Biochemist: What surface does this minibinder cover on its target, a Tymovirales capsid protein?

The target sequence is MEDSQPIKVRQPSISAPGTHLSPNPGQQSPSMVVPFQVSVSDLGVSEVSAQITLSSDPTLAQLTSIYRMASIVECEAVLFPNSTSSKNPVHCDLIWVPSNSSASPKTILQTYGGNRFTVGGPITSNQIISFPLRLDSVNPIIKDSVLYLDSPRLLAFSPAPPETQSIPSASLLIRGKLRLSSILVQPLLTSS

The starting binder is GEYYLAEEDFNLNNLNSFLAKSFKGYREILEKGETEIKFSDRAKVYAEVIEDDGKKYYRGETRFKGKGSDEWEDSEAFLTEEDFEDLVKIFQ

A model of the two together, with the target as the first chain:
């Protein structure tokens, strides 16, 4: 049995019952859906003022470098507490805006949809906080031959702690999934 | 402390590692004629060949639990034969 040359693999029985993988006109073209994660900042040591535009983020650009098209399938900002978060809670203001917004990290709470989160503290010291991007209200395309000027942007603000800290209390990151399609025909290497 | 068995393998600060591990698993499944490889309690992969009208397509699926989650998530690929072979070379 194992002596066979390239063998057709049976359809996976666990994850694919009812999934129709056969190409139909207009149903699916070759693509990939891959997870991504972008570290934005550690929190709880100094003031953080950050903005991350997904279409121009260097980490996502590296991820998408061999594809012509990239779009967001799902995306969230996440606040992860670390081991010191129970003793050193941190505040973080978050909002998702289009990239053409005039809002800034320091004006998040003055902007409709801005939220303040507290990470850590004695009661909720290990709770992970998720702040999802609503895809029904944004342009999910972050790479295309035709550029859209309203790519999603995360604004984040976290004030400096009242006392000097050397160890962060939390981490802010963005994670989600991208759909990647239209792989570039040739790697850019001049020789093998 | 905390432990997330798949965290380093599927932490996208190491995207090349995630894709390399996924495509290594897909290739191994297809070469051995299996349907699944389990990397850990937090990560497993599936792969299959789909033939349509004389063309080969490869479907791969990576199921994993991300940092801080007990929920299974999916990463999937549906690729032409050319794209699959190109990506395997890129992630070797």
């Amino acid at each position: 049995m194992e002596d066979s040359q390239p063998i057709k693999v049976r359809q996976p029985s666990i994850s694919a019952p009812g999934t129709h993988l056969s190409p139909n006109p207009g149903q699916q073209s070759p693509s990939m859906v891959v997870p991504f994660q972008v570290s934005v900042s550690d929190l709880g040591v100094s003031e953080v003022s950050a903005q991350i535009t997904l279409s121009s983020d260097p980490t996502l650009a590296q991820l998408t470098s061999i594809y012509r098209m990239a779009s967001i399938v799902e995306c969230e900002a996440v606040l992860f507490p670390n081991s010191t978060s129970s003793k050193n809670p941190v505040h973080c203001d978050l909002i998702w805006v289009p990239s053409n917004s005039s809002a800034s990290p320091k004006t998040i709470l003055q902007t409709y949809g801005g939220n303040r989160f507290t990470v850590g503290g004695p009661i909720t010291s290990n709770q992970i906080i998720s702040f999802p991007l609503r895809l029904d209200s944004v342009n999910p395309i972050i790479k295309d031959s035709v550029l859209y000027l309203d790519s999603p942007r995360l604004l984040a603000f976290s004030p400096a702690p009242p006392e000097t800290q050397s160890i962060p209390s939390a981490s802010l990151l963005i994670r989600g999934k991208l759909r990647l399609s239209s792989i570039l025909v040739q790697p850019l290497l001049t020789s093998s | 402390g905390e432990y997330y068995l798949a965290e380093e393998d599927f932490n996208l600060n190491n995207l090349n590692s995630f894709l390399a591990k996924s495509f290594k698993g897909y290739r191994e499944i297809l070469e051995k004629g299996e349907t699944e490889i389990k990397f850990s309690d937090r990560a497993k992969v599936y792969a299959e060949v789909i033939e349509d009208d004389g063309k080969k397509y490869y479907r791969g699926e990576t199921r994993f639990k991300g940092k801080g989650s007990d929920e299974w998530e999916d990463s999937e690929a549906f690729l032409t034969e050319e794209d699959f072979e190109d990506l395997v070379k890129i992630f070797q």

Structural biologist: It covers a largely hydrophobic stretch from target Pro30 to Pro35, plus Leu63 and Ile183. The binder's fourth strand pairs with the backbone of target Ser31 and Val33, and its helices pack alongside. All structures and binding effects here come from assessing computed models, not from measurement.

Biochemist: Does the Glu48Tyr+Phe78Asn candidate retain less affinity than the start, our first incumbent?

Structural biologist: Yes, it is predicted to retain far less. Binder Phe78 lies against target Gln28, Ser29 and Pro30, while Glu48 has no stable contact. A small, polar asparagine probably cannot replace that ring, but the candidate has no reliable docking to inspect.

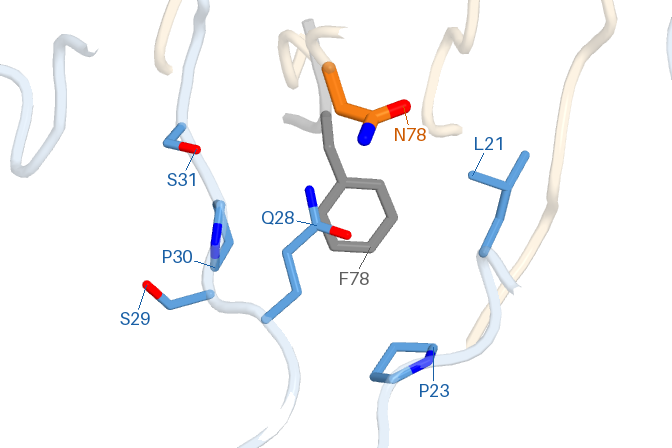
Phe78Asn laid onto the incumbent's pose, with the old side chain gray, the new one orange and target residues, including Gln28, Ser29 and Pro30, blue. The close-ups each come from a single predicted structure, whose polar contacts are dashed; only those that persist from model to model count as bonds in the text.

Biochemist: Can you tell me whether Glu2Trp+Ala77Arg damages the interface?

Structural biologist: Yes, predicted binding suffers badly, and no convincing complex forms. Binder Glu2 has no regular partner, but Ala77, in the pairing strand, rests on target Met32. A long, charged arginine plausibly fits poorly there, though its effect is not isolated.

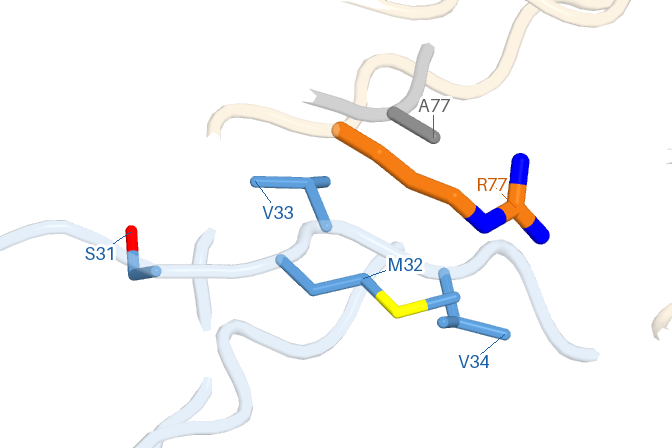
Ala77Arg beside target Ser31, Met32, Val33 and Val34.

Biochemist: Does Glu48Asp+Asp52Glu bring stronger binding than the incumbent's?

Structural biologist: Yes, stronger binding is predicted, and both replacements carry forward. In the binder's second strand, position 48 stays out of contact, while the longer Glu52 grazes target Gly26. The binder shifts, and its Leu12 leaves target Gln37. These contacts do not explain the gain.

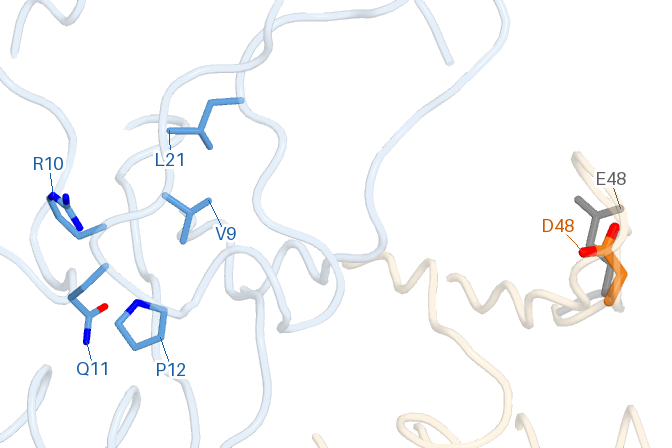
Glu48Asp with target Arg10, Gln11, Pro12 and Leu21.

Biochemist: True or false: Phe23Arg+Asp53Asn changes binding very little.

Structural biologist: False; computed binding deteriorates sharply, leaving the binder's placement uncertain. Its first helix sets Phe23 against target Met32, whereas its loop residue Asp53 makes no lasting contact. Aromatic rings pack well on methionine, so introducing a charge there is the likelier culprit.

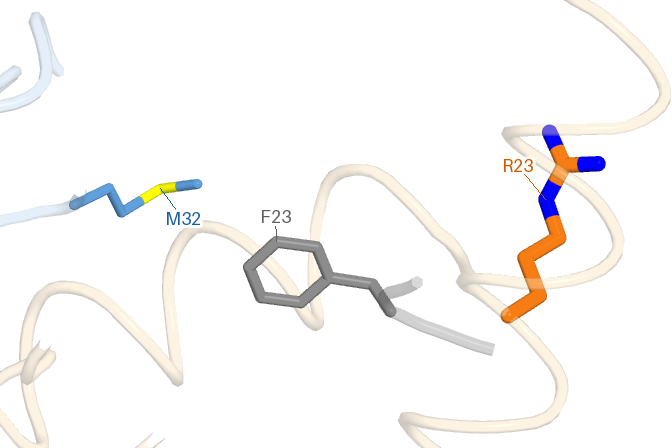
Phe23Arg overlaid on the incumbent's pose beside target Met32.

Biochemist: Does Ser75Trp+Phe78Asn retain less affinity than the incumbent?

Structural biologist: Yes, far less in the prediction, with no dependable bound arrangement. Binder Ser75 hydrogen-bonds to the backbone of target Val33, and Phe78 covers target Ser29 and Pro30. Losing either the hydroxyl or the ring could unsettle the pairing strand.

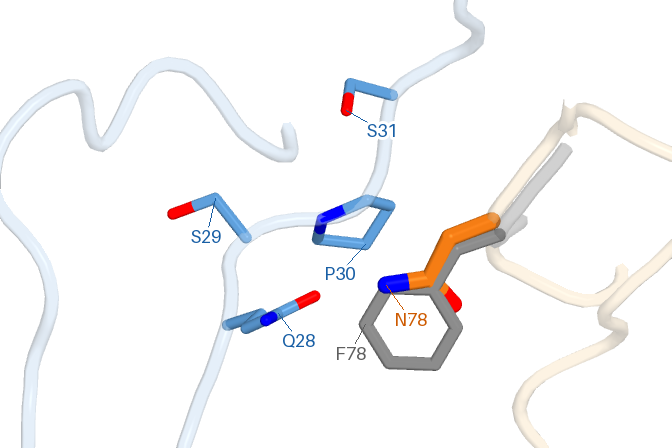
Phe78Asn overlaid on the incumbent's pose near target Gln28 through Ser31.

Biochemist: Would Phe18Leu+Leu79Phe damage the interface?

Structural biologist: Yes, binding is expected to suffer greatly, and no clear docking emerges. Binder Phe18 meets target Pro35, and binder Leu79 meets target Met32. Both positions stay hydrophobic, which suggests that shape matters at one or both.

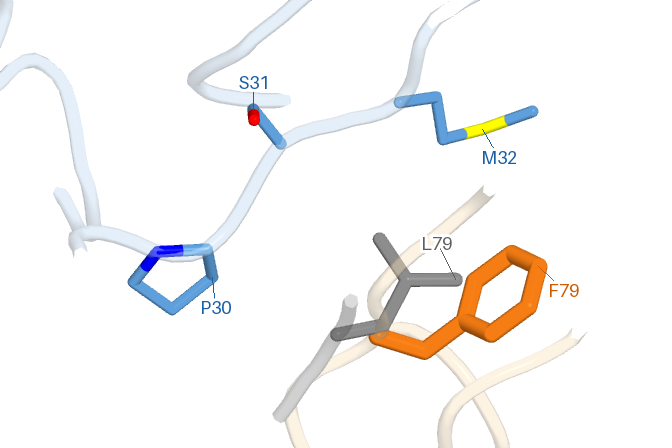
Leu79Phe placed on the incumbent's pose by target Pro30, Ser31 and Met32.

Biochemist: Does Tyr3Ile+Ser75Met strengthen binding?

Structural biologist: No; predicted binding roughly matches the incumbent, which stays. Binder position 3 loses target Phe80, and Met75 trades serine's hydrogen bond for packing on target Val34 and Pro35. The binder shifts, picking up target Pro25, Gly26 and Gln37, so gains and losses may cancel.

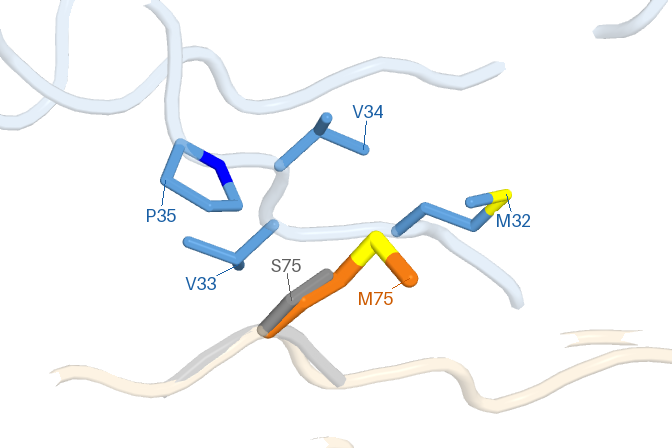
Ser75Met near target Val33, Val34 and Pro35, with the old binder laid onto the new pose.

Biochemist: True or false: Asn16Phe+Leu87Thr makes little difference to binding.

Structural biologist: False; modelled binding improves, making this the incumbent. Binder Asn16 has no steady partner, but Phe16 reaches from the first helix to target Gln62, Leu63 and Ile66. As the binder resettles, its Phe91 also meets Leu63 and Ile66, while Thr87 only skims target Ile183, where leucine packs. Burying the target's helical patch plausibly helps, though neither replacement is assessed alone.

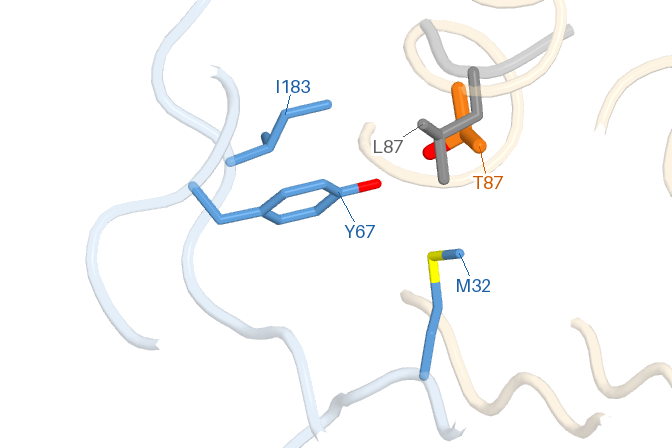
Leu87Thr near target Met32, Tyr67 and Ile183, with the old binder laid onto the new pose.

Biochemist: Does Phe64Arg+Glu76Val hold less affinity than the incumbent?

Structural biologist: Yes, much less is predicted, with no trustworthy complex. Binder Phe64 sits on target Pro35, and binder Glu76 pairs with target Val33 through the backbone. Arginine may spoil the ring-on-proline packing; valine could keep the backbone bond, but may share the blame.

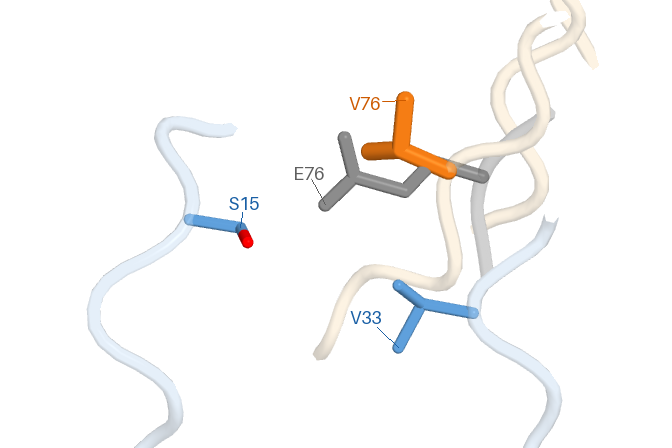
Glu76Val overlaid on the incumbent's pose with target Ser15 and Val33.

Biochemist: Can you say whether Leu15Trp+Glu52His harms the interface?

Structural biologist: Yes, predicted binding suffers. Binder Trp15 keeps target Val34 and Leu63 and adds Leu180, but neighbouring Phe16 loses the helical patch, perhaps displaced by the bulky indole. Binder His52 rests on target Pro25 and Gly26, giving up a hydrogen bond to the latter's backbone.

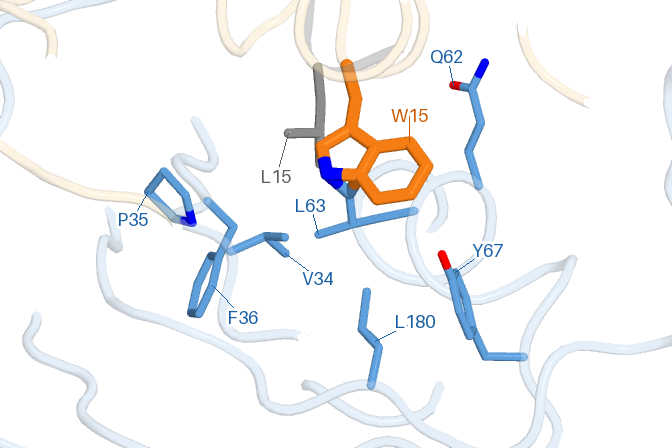
Leu15Trp among target Val34, Leu63 and Leu180.

Biochemist: Does Lys89Ile bring about stronger binding?

Structural biologist: No, computed binding weakens drastically, and the binder finds no definite placement. Its Lys89, in the second helix, has no stable target contact in the incumbent, so the contacts offer no explanation.

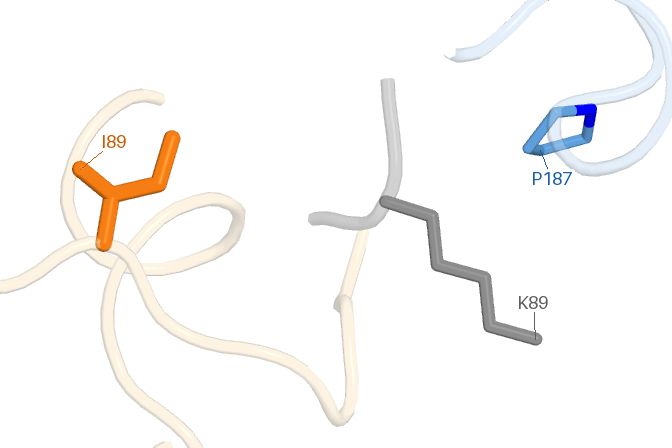
Lys89Ile placed on the incumbent's pose near target Pro187.

Biochemist: True or false: Asp48Glu leaves binding much the same.

Structural biologist: False; predicted binding improves, so the starting glutamate returns to the incumbent. Neither side chain holds onto the target, but the binder shifts and its Tyr3 gains target Phe80. The benefit seems indirect, perhaps because glutamate suits a strand better than aspartate does.

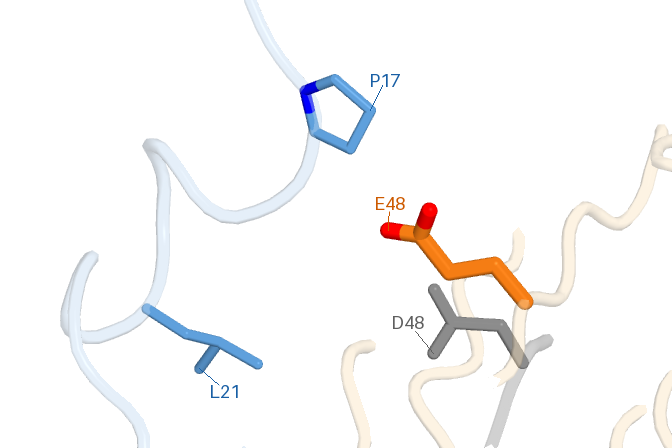
Asp48Glu with target Pro17 and Leu21.

Biochemist: Does Glu52Asp+Phe91Arg retain less affinity?

Structural biologist: Yes, far less by prediction. Binder position 52 keeps target Pro25, but Arg91 abandons the ring's contacts with target Leu63 and Ile66, a nonpolar patch probably ill suited to charge. The binder moves, and other losses include its Asp74 salt bridge to target Lys177.

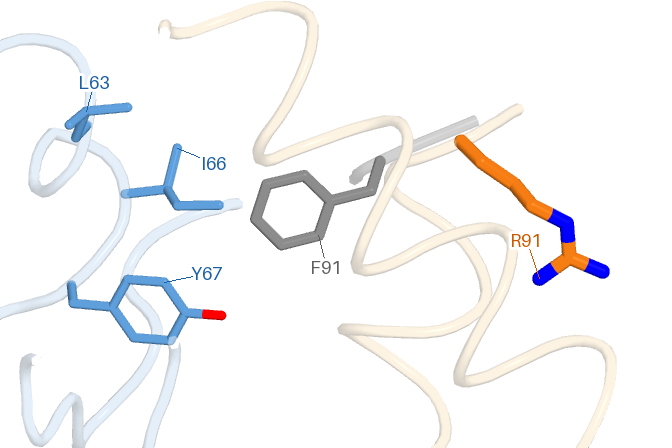
Phe91Arg beside target Leu63, Ile66 and Tyr67.

Biochemist: Would Lys44Trp+Gly66Met damage the interface?

Structural biologist: No, it is predicted to benefit binding, and both replacements are kept. From previously unengaged binder positions, Trp44 in the second strand brushes target Ser13, and Met66 in a loop brushes target Gln37. Binder Ile50 gains target Pro25 as Leu79 leaves target Ser31. Such light touches suggest that repositioning may contribute.

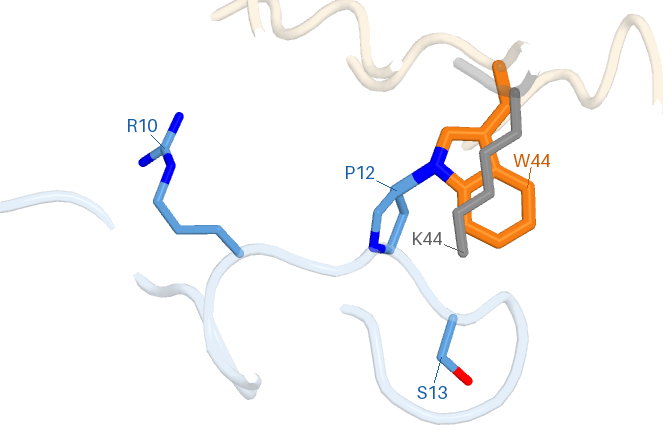
Lys44Trp near target Arg10, Pro12 and Ser13.

Biochemist: Does Leu79Phe alone give stronger binding?

Structural biologist: No, modelled binding weakens greatly. The ring keeps target Met32 and adds Pro30, but binder Thr80 loses Pro30, while binder Asp83 and Leu12 lose target Ile183 and Gln37, respectively. The extra bulk seems to push the binder out of position.

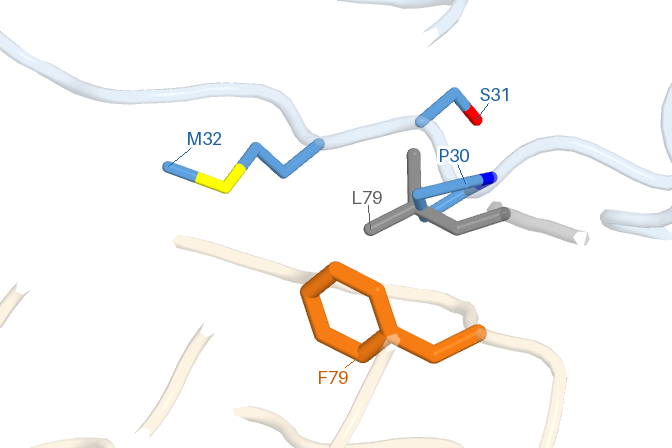
Leu79Phe with target Pro30, Ser31 and Met32.

Biochemist: True or false: Glu48Gln+Phe78Lys hardly changes binding.

Structural biologist: False; predicted binding falls steeply, with no credible docking. Binder Glu48 has no regular contact, while Phe78 now lies on target Pro25 and Gln28. Every candidate removing this ring fares badly, suggesting that it matters, although each carries a second replacement.

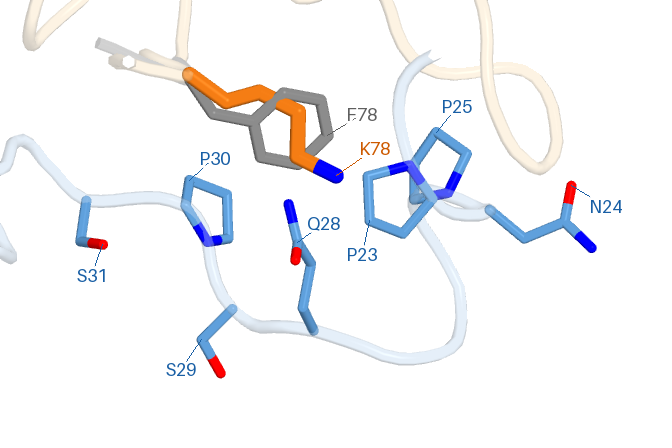
Phe78Lys overlaid on the incumbent's pose near target Pro25, Gln28 and Ser31.

Biochemist: Does Tyr4Gln+Asp86Ala retain less affinity than the incumbent?

Structural biologist: No, it is expected to retain about the same, and the incumbent stays. Binder position 4 loses a faint touch on target Gln37, while Ala86 settles onto target Ile183, which aspartate only grazes. Both changes look peripheral.

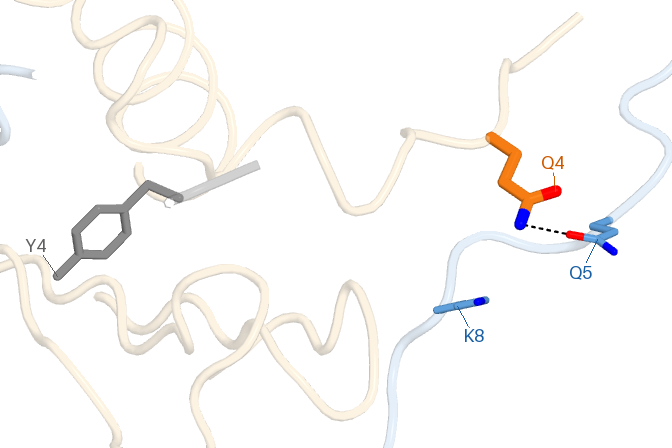
Tyr4Gln with target Gln5 and Lys8, the old binder laid onto the new pose.

Biochemist: Can you tell me whether Tyr3Asn+Glu36Trp hurts the interface?

Structural biologist: Yes, computed binding suffers. Binder Tyr3 lies against target Phe80, Ser171 and Leu173, whereas Asn3 merely brushes target Gln37. Binder Trp36 makes a new contact with target Pro12, apparently too little to offset the lost aromatic packing.

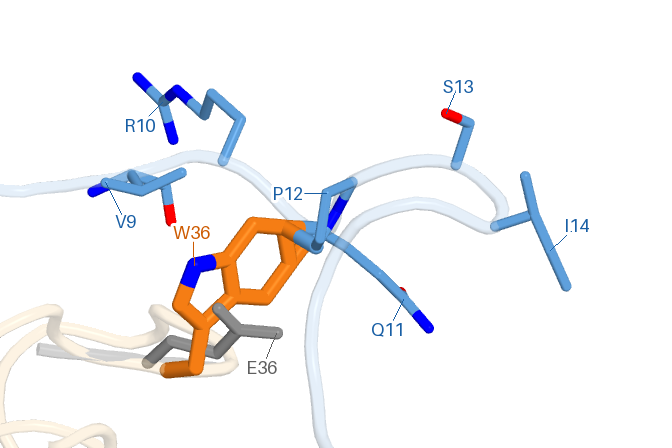
Glu36Trp near target Gln11, Pro12 and Ser13.

Biochemist: Which design comes out best overall?

Structural biologist: The one carrying Asn16Phe+Lys44Trp+Asp52Glu+Gly66Met+Leu87Thr, which is predicted to bind far better than the start, with a confidently modelled interface.

Its sequence is GEYYLAEEDFNLNNLFSFLAKSFKGYREILEKGETEIKFSDRAWVYAEVIEEDGKKYYRGETRFKMKGSDEWEDSEAFLTEEDFEDTVKIFQ

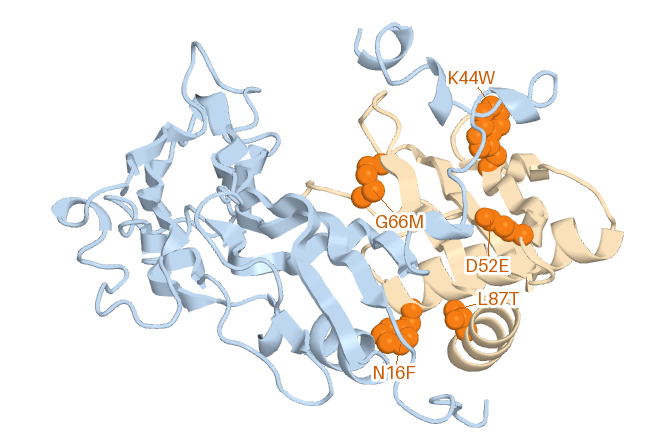
The whole final complex, with the target pale blue, the binder pale orange and side chains differing from the start as orange spheres.

Biochemist: So what does this target want from a binder?

Structural biologist: The predictions favor backbone pairing from binder positions 76 and 78 to target Val33 and Ser31, surrounded by well-fitted hydrophobic side chains. That means a ring at binder position 78, binder Phe23 and Leu79 on target Met32, and binder Phe18 and Phe64 on target Pro35. Farther out, they favor binder Phe16 and Phe91 over target Leu63 and Ile66, and binder Tyr3 against target Phe80.

They disfavor polar or charged replacements for those rings, arginine at binder position 77, and extra bulk at 79 and probably 15, though most of that evidence comes from paired replacements. They also favor keeping binder Glu48 and Lys89, for reasons the contacts leave unclear.